Side-chain changes in a nanobody against a response regulatory domain

The target was a response regulatory domain-containing protein from unclassified Elusimicrobiota.

Target sequence: MPKTILAVDDEESLLRLYERALSDRGYMITLANGTTRARALMGANSYDLLITDLMLGDGSGTELIELAAAGNGKTKCILITGSVKHCEMPLFAEKYGLKGFFEKPFSIEALQGLVKEILQEPA

Starting nanobody sequence: QVKLQESGGGLVQPGGSLRLSCASSVPLFSLYAMGWYRQAPGKQRELVAGIDSGGSTEYADSVKGRFTISRDDAKNTVFLQMNSLTTEDTAVYYCNALTRLGGRITMYWGQGTQVTVSS

Here is the predicted structure of the unmutated complex.
């Protein structure tokens, strides 16, 4: 069955890009523009992948990553960020168990590739 | 396949010195930012020292002036010289290699080497 992705960013143009790029690859994409909406969606649904920006207008993407980890622990996470120092990125990834990192600006083709790698990995 | 292998840890008295090495098999080593991290029992892993692909270095405040990170791109190796060691430096020390292409962050961790500072 199609893999399910929740994509969270307060930038509407990026959400539309995610929808086009990932739906064209056969994924089921749900969009949220902030932590409030994303939490409601995660409370009602299970997702294979969470893609979230770190800085959301109503909260932090780390809140969503922690919520995904507190569930059944099967939701994989990609963080999009531009505010973490390079020497601190390994600690951040380790702390939150991240499967991927991107910094803005990023290549949508590179994101599509990582999503494919992550969703084809064994459990 | 192990991408990073640390060595040089061991038991040392306070005030002593150790030199850690991290041998790497990552492709295009010169493009990676390299770093040393440590984790003491019951604590979170923390940065010790970093060196980027251009050679610029950064240190945790607790080790400035005592530790030196360096790299040898021809040998695909990064080093940590540790001087004036104290018991608070006791930890497992991990090597990390990090690069970016197209905004994607890729990283590898070594398995760690134990450093024990004890009188």
């Amino acid at each position: 069955m199609p893999k399910t992705i929740l994509a969270v960013d307060d930038e509407e143009s990026l959400l539309r890009l995610y929808e086009r790029a990932l739906s064209d690859r056969g994924y089921m994409i749900t969009l949220a523009n902030g932590t409030t909406r994303a939490r409601a969606l995660m409370g009602a649904n299970s997702y294979d992948l969470l893609i979230t920006d770190l800085m959301l207008g109503d909260g932090s993407g780390t809140e969503l990553i922690e919520l995904a980890a507190a569930g059944n622990g099967k939701t994989k996470c990609i963080l999009i960020t531009g505010s973490v120092k390079h020497c601190e990125m390994p600690l951040f990834a380790e702390k939150y168990g991240l499967k991927g990192f991107f910094e803005k600006p990023f290549s949508i083709e590179a994101l599509q590739g990582l999503v494919k790698e992550i969703l084809q990995e064994p459990a | 396949q192990v991408k990073l292998q640390e060595s040089g840890g061991g038991l040392v008295q306070p005030g002593g010195s150790l030199r850690l090495s991290c041998a790497s098999s990552v492709p295009l080593f010169s493009l990676y930012a390299m770093g040393w991290y440590r984790q003491a029992p019951g604590k979170q892993r923390e940065l010790v020292a970093g060196i980027d692909s251009g050679g610029s270095t950064e240190y945790a405040d607790s080790v400035k002036g005592r530790f030196t990170i360096s790299r040898d791109d021809a040998k695909n190796t990064v080093f940590l010289q540790m001087n004036s060691l104290t018991t608070e430096d006791t930890a497992v020390y991990y090597c990390n290699a990090l690069t970016r292409l197209g905004g994607r962050i890729t990283m590898y961790w070594g398995q760690g080497t134990q450093v024990t500072v004890s009188s």

Every structure, gain, loss and neutral effect described here was estimated by computation rather than measured.

The first mutant combined p.Arg100Tyr and p.Gly103Leu in the binder's CDR3 loop. Arg100 had made a hydrogen bond to target His86 and a salt bridge with target Glu103, whose backbone bonded to that of binder Gly103. Per the model, the pair probably lowered affinity greatly, so the starting design remained the incumbent, the best so far. No reliable binding pose emerged. Lost charge or crowding at the glycine could have been responsible.

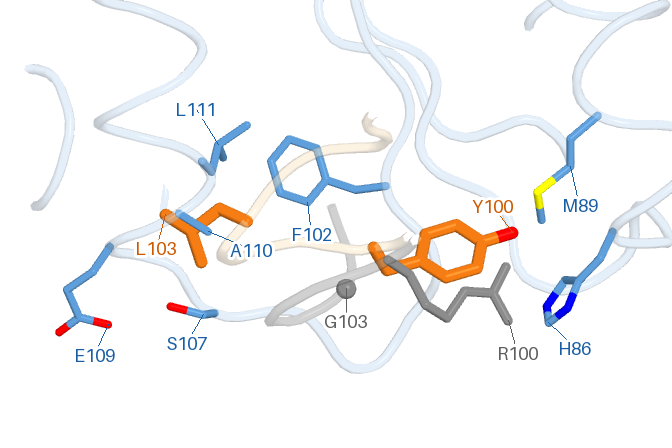
Changes p.Gly103Leu and p.Arg100Tyr are laid onto the earlier design's pose, with old side chains gray, new ones orange and target residues, including His86, Phe102 and Ser107, blue. Throughout, dashed lines are the polar contacts of just the one model drawn; some don't hold up in repeat predictions, and the text doesn't count them.

The next mutant carried p.Asn96Phe and p.Gly102Asp. Binder Asn96 had rested on target Pro90, and Gly102 had shared a backbone hydrogen bond with target Ser107. Predicted affinity came out far behind the incumbent's. Both interactions survived, and Asp102 also leaned on Ser107, so the contacts did not explain the loss.

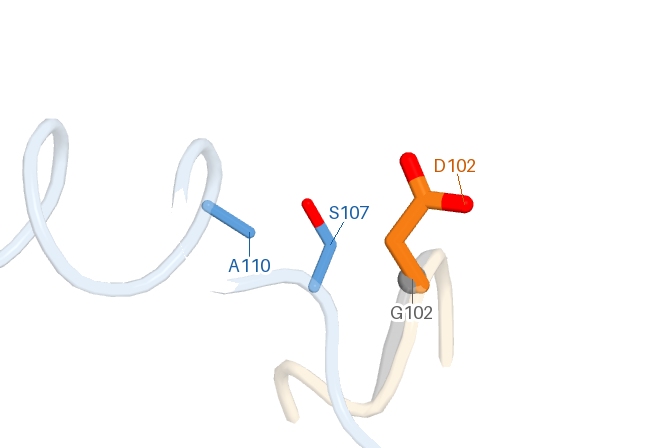
Change p.Gly102Asp is shown with target Ser107 and Ala110.

Changes p.Arg100Lys and p.Ile105Val replaced the arginine beside target His86 and Glu103 and an isoleucine touching target Met89 and Phe101. If tested, this mutant was expected to finish ahead of the incumbent, and both changes were carried forward. Lys100 kept the salt bridge and reached Met89, while Val105 kept a backbone bond to Phe101 and added target Phe102. Smaller side chains of similar chemistry may have fitted better, though neither was tried alone.

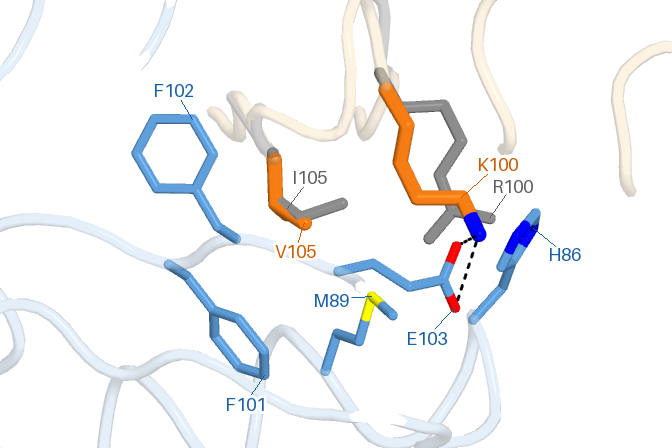
Changes p.Ile105Val and p.Arg100Lys are shown with target His86, Met89, Phe101, Phe102 and Glu103.

The change p.Leu98Ala shortened a CDR3 side chain that had lain against target Met89 and Pro90. According to the model, it probably reduced affinity. Ala98 only grazed target His86 and Met89, and binder Val105 lost target Phe102. A new hydrogen bond from binder Lys100 to the backbone of target Val84 apparently could not make up for the lost packing.

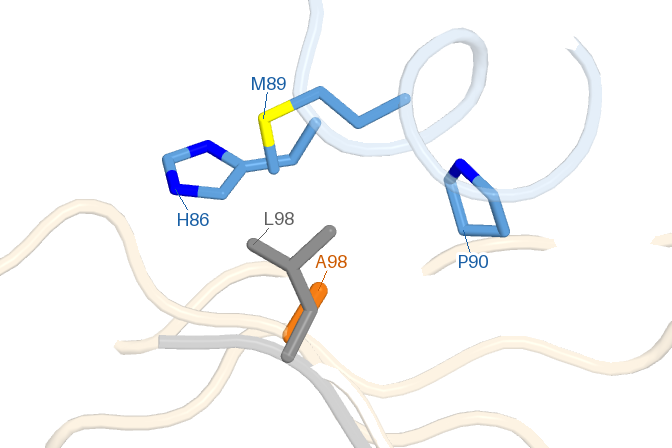
Change p.Leu98Ala is shown with target His86, Met89 and Pro90.

Another mutant paired p.Lys100Tyr with p.Gly103Ile, at positions that had held target Glu103 by a salt bridge and a backbone bond, respectively. Its computed affinity fell far behind the incumbent's. The model could not place it dependably. As with the first mutant, bulk at the glycine may have kept the backbones apart, but the tyrosine could also have been at fault.

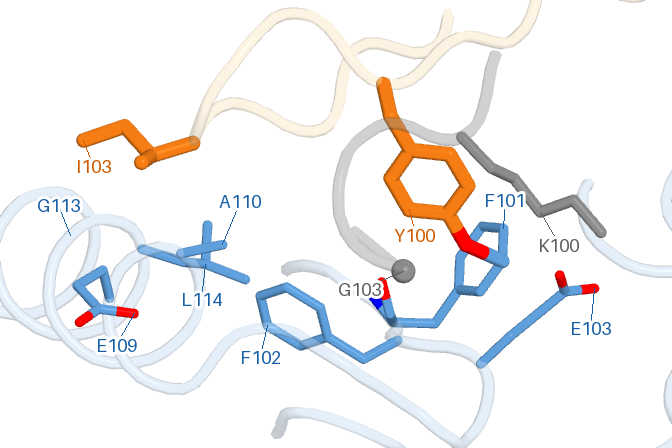
Changes p.Lys100Tyr and p.Gly103Ile are shown with target residues including Phe101, Phe102, Glu103 and Leu114.

Changes p.Lys100Val and p.Arg104Val replaced two positive CDR3 residues. Lys100 had paired with target Glu103, and Arg104 with target Glu117 while lying across Phe102 and Leu114. In a test, the mutant was expected to be about level with the incumbent, which stayed. Val100 touched target His86 and Glu103, and Val104 touched target Phe102. Both salt bridges were gone, suggesting that they contributed little net strength, as is common for charges exposed to water.

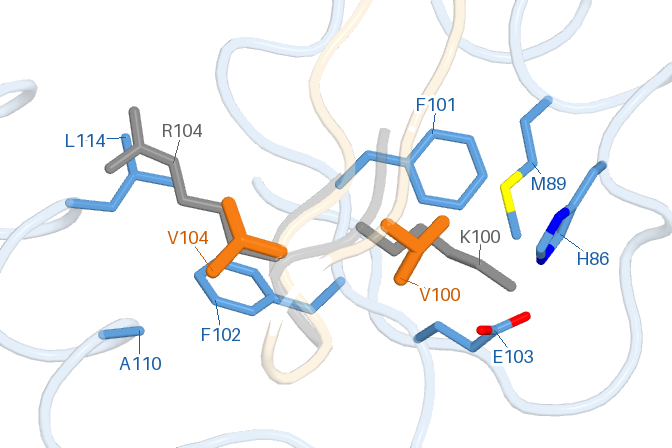
Changes p.Arg104Val and p.Lys100Val are shown with target residues including His86, Phe102, Glu103 and Leu114.

Next came p.Ala33Tyr in CDR1 and p.Met107Phe in CDR3. Ala33 had scarcely reached target His86, while Met107 had covered target Met89, Pro90 and Ala93. Per the model, the pair probably boosted affinity, and this mutant became the incumbent. Tyr33 settled against target His86 and Cys87, and Phe107 against Pro90 and Ala93. In the binder's framework, Trp109 gained contact with target Leu91 and a hydrogen bond to target Glu94, although Tyr37 left Pro90. The rings plausibly covered this helix more fully, but their contributions could not be separated.

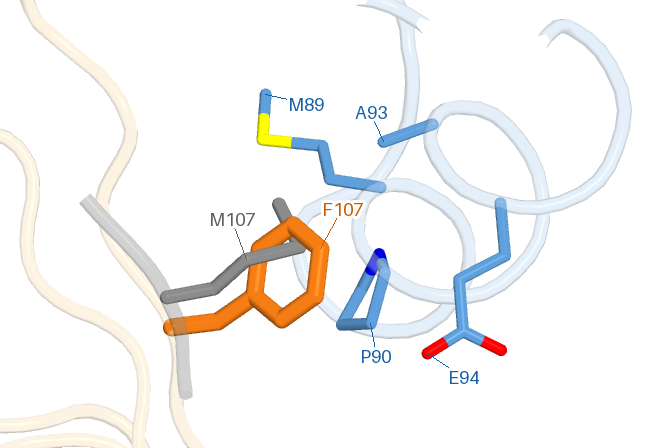
Change p.Met107Phe is shown with target Met89, Pro90, Ala93 and Glu94.

Changes p.Val105Gln and p.Phe107Leu replaced the valine on target Met89, Phe101 and Phe102 and the ring on target Pro90 and Ala93. Set against the incumbent, modelled affinity came out far behind. Gln105 kept its backbone bond but lost Phe102, Leu107 touched only Phe101, and binder Trp109 lost its bond to target Glu94. A polar amide and a smaller hydrophobic group probably suited this greasy patch less well.

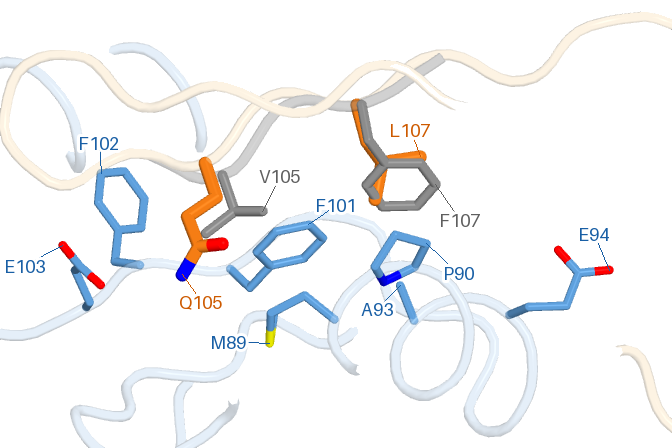
Changes p.Val105Gln and p.Phe107Leu are shown with target residues including Met89, Pro90, Ala93 and Phe101.

The following mutant joined p.Tyr33Phe to p.Leu98Gln. Tyr33 had contacted target His86 and Cys87, and Leu98 target Met89 and Pro90. If tested, it was predicted to run roughly level with the incumbent, and it was not adopted. Phe33 kept the same partners, suggesting that the hydroxyl was dispensable. Gln98 hydrogen-bonded to the His86 backbone and binder Phe107 gained target Met89 and Phe101, perhaps offsetting binder Lys100's lost hold on His86.

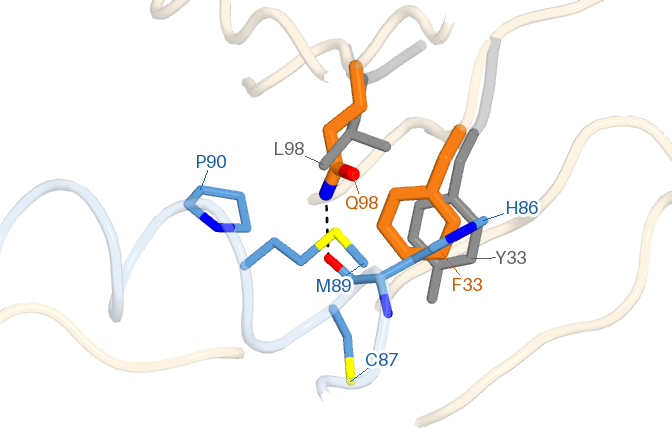
Changes p.Leu98Gln and p.Tyr33Phe are shown with target His86, Cys87, Met89 and Pro90.

In CDR2, p.Glu58Ser replaced a glutamate resting against target Cys87. The model indicated that it probably left affinity about unchanged, and the incumbent stayed. Ser58 hardly reached Cys87, so that contact seemed to matter little.

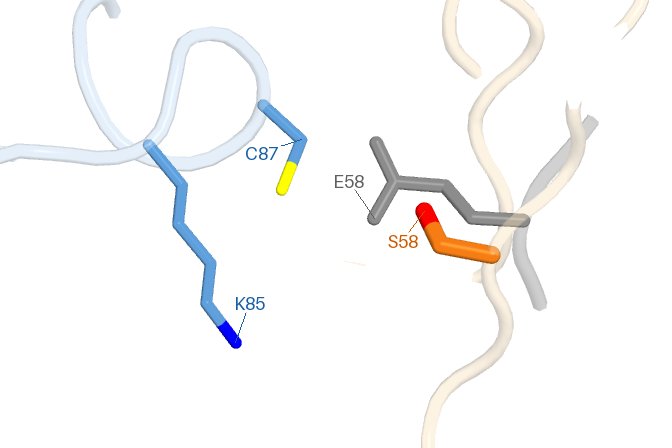
Change p.Glu58Ser is shown with target Lys85 and Cys87.

Changes p.Leu98Phe and p.Val105Thr altered the leucine on target Met89 and Pro90 and the valine on target Met89, Phe101 and Phe102. Predicted affinity trailed the incumbent's by a wide margin. No trustworthy pose was found. A rigid ring may have crowded position 98, or a hydroxyl may have been poorly suited to the nonpolar surroundings of position 105.

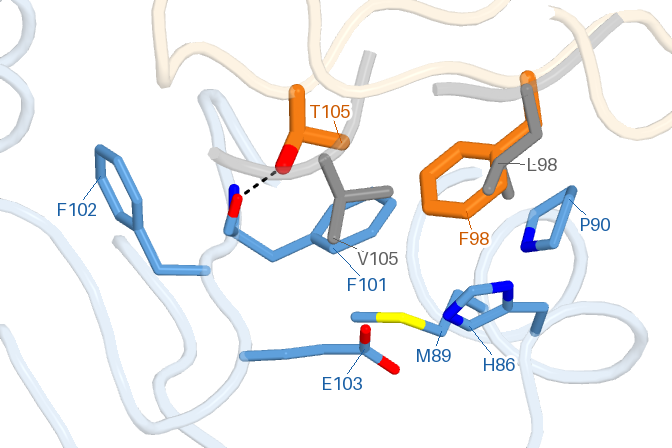
Changes p.Val105Thr and p.Leu98Phe are shown with target residues including Met89, Pro90, Phe101 and Phe102.

With p.Tyr33Asn and p.Phe107Ala, the binder exchanged one ring on target His86 and Cys87 and another on Pro90 and Ala93. A test was expected to put this mutant far behind the incumbent. Asn33 hydrogen-bonded to His86, but Ala107 made no lasting contact and binder Leu98 lost target Met89. Lost hydrophobic cover at position 107 was a likely cause, though it was not isolated.

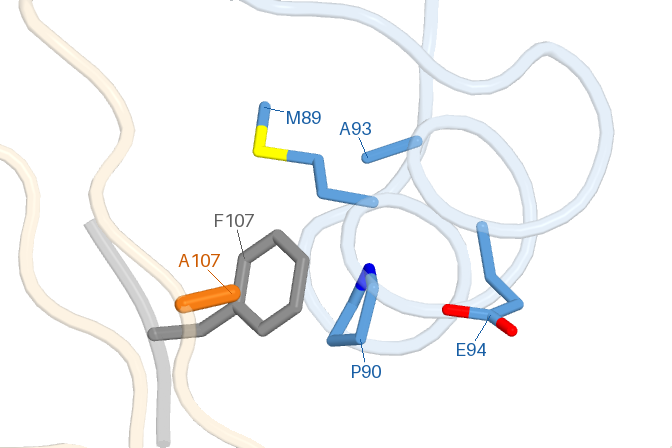
Change p.Phe107Ala is shown with target Met89, Pro90, Ala93 and Glu94.

The change p.Tyr32Pro affected a CDR1 residue that had no consistent contact with the target. Per the model, it probably raised affinity, and it was carried forward. Pro32 merely brushed target His86, but its neighbors' contacts shifted. Binder Phe107 gained target Met89 and Phe101, Leu98 moved from target Met89 and Pro90 to His86, and Glu58 left target Cys87. Proline restricts the backbone, so it may have acted indirectly by shaping the loop.

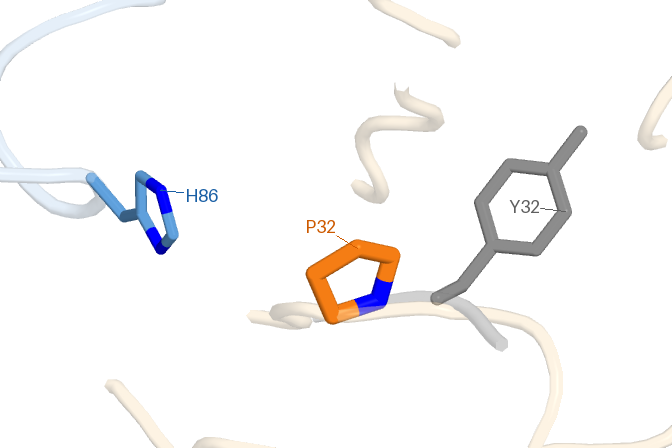
Change p.Tyr32Pro is shown with target His86.

The next mutant combined p.Gly102Phe and p.Phe107Tyr. Gly102 had bonded to the backbone of target Ser107, and binder Phe107 had spanned target Met89, Pro90, Ala93 and Phe101. Computed affinity came out far behind the incumbent's. The new phenylalanine kept the backbone bond and lay against Ser107, but Tyr107 lost Phe101. Binder Arg45 also lost a salt bridge to target Glu94, Lys100 a hydrogen bond to target His86, and Val105 its contact with Met89. Either added group could have disturbed how the loop sat.

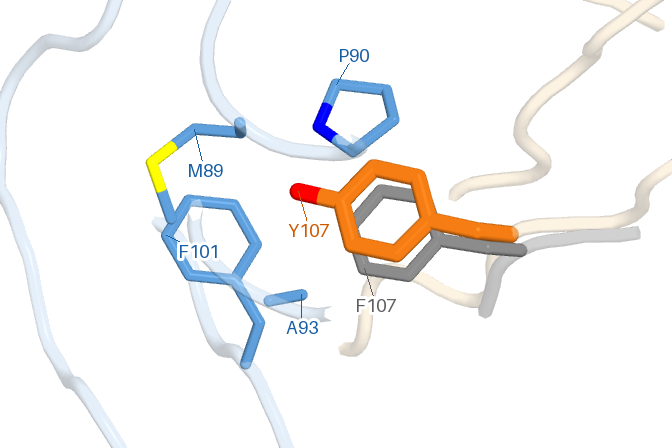
Change p.Phe107Tyr is shown with target Met89, Pro90, Ala93 and Phe101.

Changes p.Leu98Tyr and p.Gly103Arg replaced the leucine beside target His86 and the glycine bonded to target Glu103. If tested, the mutant was expected to land far behind the incumbent. Its pose was uncertain, as in every earlier mutant with a ring at binder position 98 or a side chain at 103, so crowding at either site was plausible.

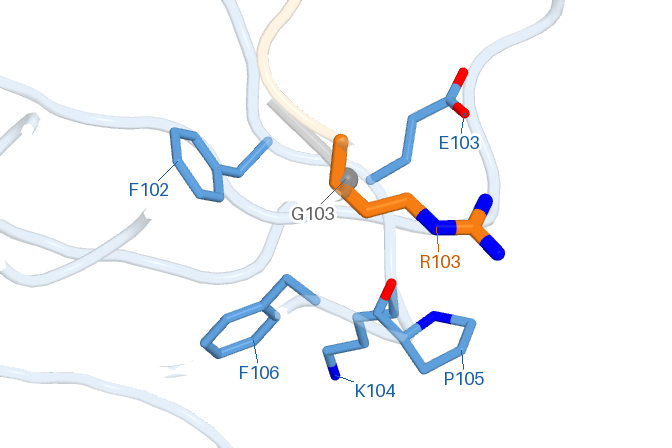
Change p.Gly103Arg is shown with target Phe102, Glu103, Lys104, Pro105 and Phe106.

On its own, p.Tyr33Asp replaced the ring lying on target His86 and Cys87. By the model's estimate, it probably did not alter affinity appreciably, and Tyr33 was retained. Asp33 lost Cys87 but still touched His86 and hydrogen-bonded to it. A polar interaction could apparently stand in for aromatic packing here.

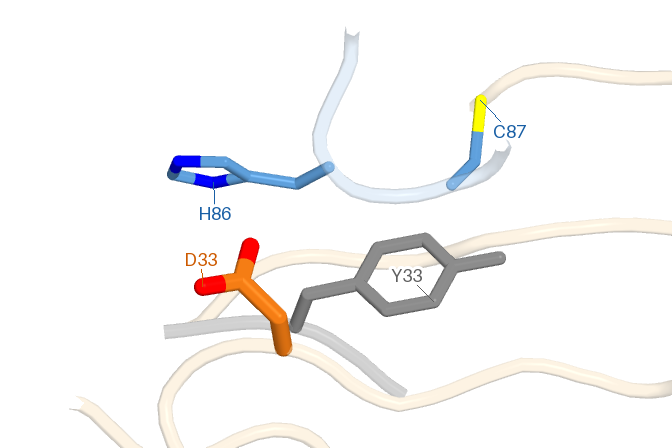
Change p.Tyr33Asp is shown with target His86 and Cys87.

Changes p.Val105Lys and p.Phe107Ile involved two residues that had shared target Met89 and Phe101, with Phe107 also covering Pro90 and Ala93. Predicted affinity came out behind the incumbent's. Lys105 gained a hydrogen bond to target His86 and a salt bridge with target Glu103, while binder Lys100 lost its own bond to His86. Ile107 kept only Pro90 and Phe101. The new polar contacts seemingly did not repay the reduced hydrophobic cover.

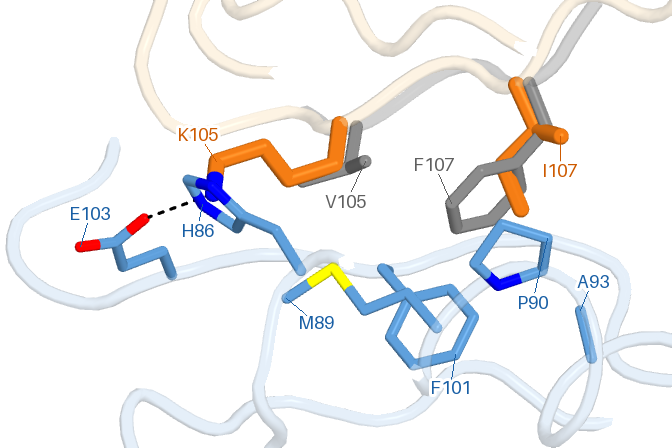
Changes p.Val105Lys and p.Phe107Ile are shown with target His86, Met89, Pro90, Ala93, Phe101 and Glu103.

The best design overall carried p.Tyr32Pro, p.Ala33Tyr, p.Arg100Lys, p.Ile105Val and p.Met107Phe. It was predicted to bind far better than the starting nanobody, and its interface was modelled with confidence.

Final sequence: QVKLQESGGGLVQPGGSLRLSCASSVPLFSLPYMGWYRQAPGKQRELVAGIDSGGSTEYADSVKGRFTISRDDAKNTVFLQMNSLTTEDTAVYYCNALTKLGGRVTFYWGQGTQVTVSS

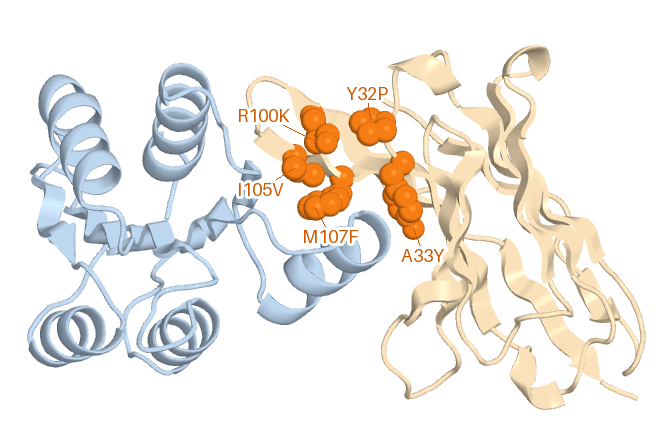
The whole final complex is shown with the target pale blue, the binder pale orange and side chains that differ from the start as orange spheres.

The predictions favored a binder whose CDR3 backbone, at positions 102, 103 and 105, hydrogen-bonded to target Ser107, Glu103 and Phe101, respectively. They favored a compact, nonpolar Val105 and an aromatic Phe107 over the target patch formed by Met89, Pro90, Ala93 and Phe101, along with glycines at binder positions 102 and 103, a medium-sized residue at 98 and proline at 32. Binder Asn96 and framework residues Tyr37, Arg45, Leu47 and Trp109 completed the contact with the target helix. Binder position 33 accepted a ring or an aspartate facing target His86, and 58 accepted serine. Lys100 and Arg104 paired with target glutamates, though valines at both did about as well.

The predictions disfavored alanine at binder position 98. On the less direct evidence of paired changes, they also argued against rings at 96 or 98, tyrosine at 100, replacing either glycine, polar residues at 105, and anything smaller or more polar than phenylalanine at 107.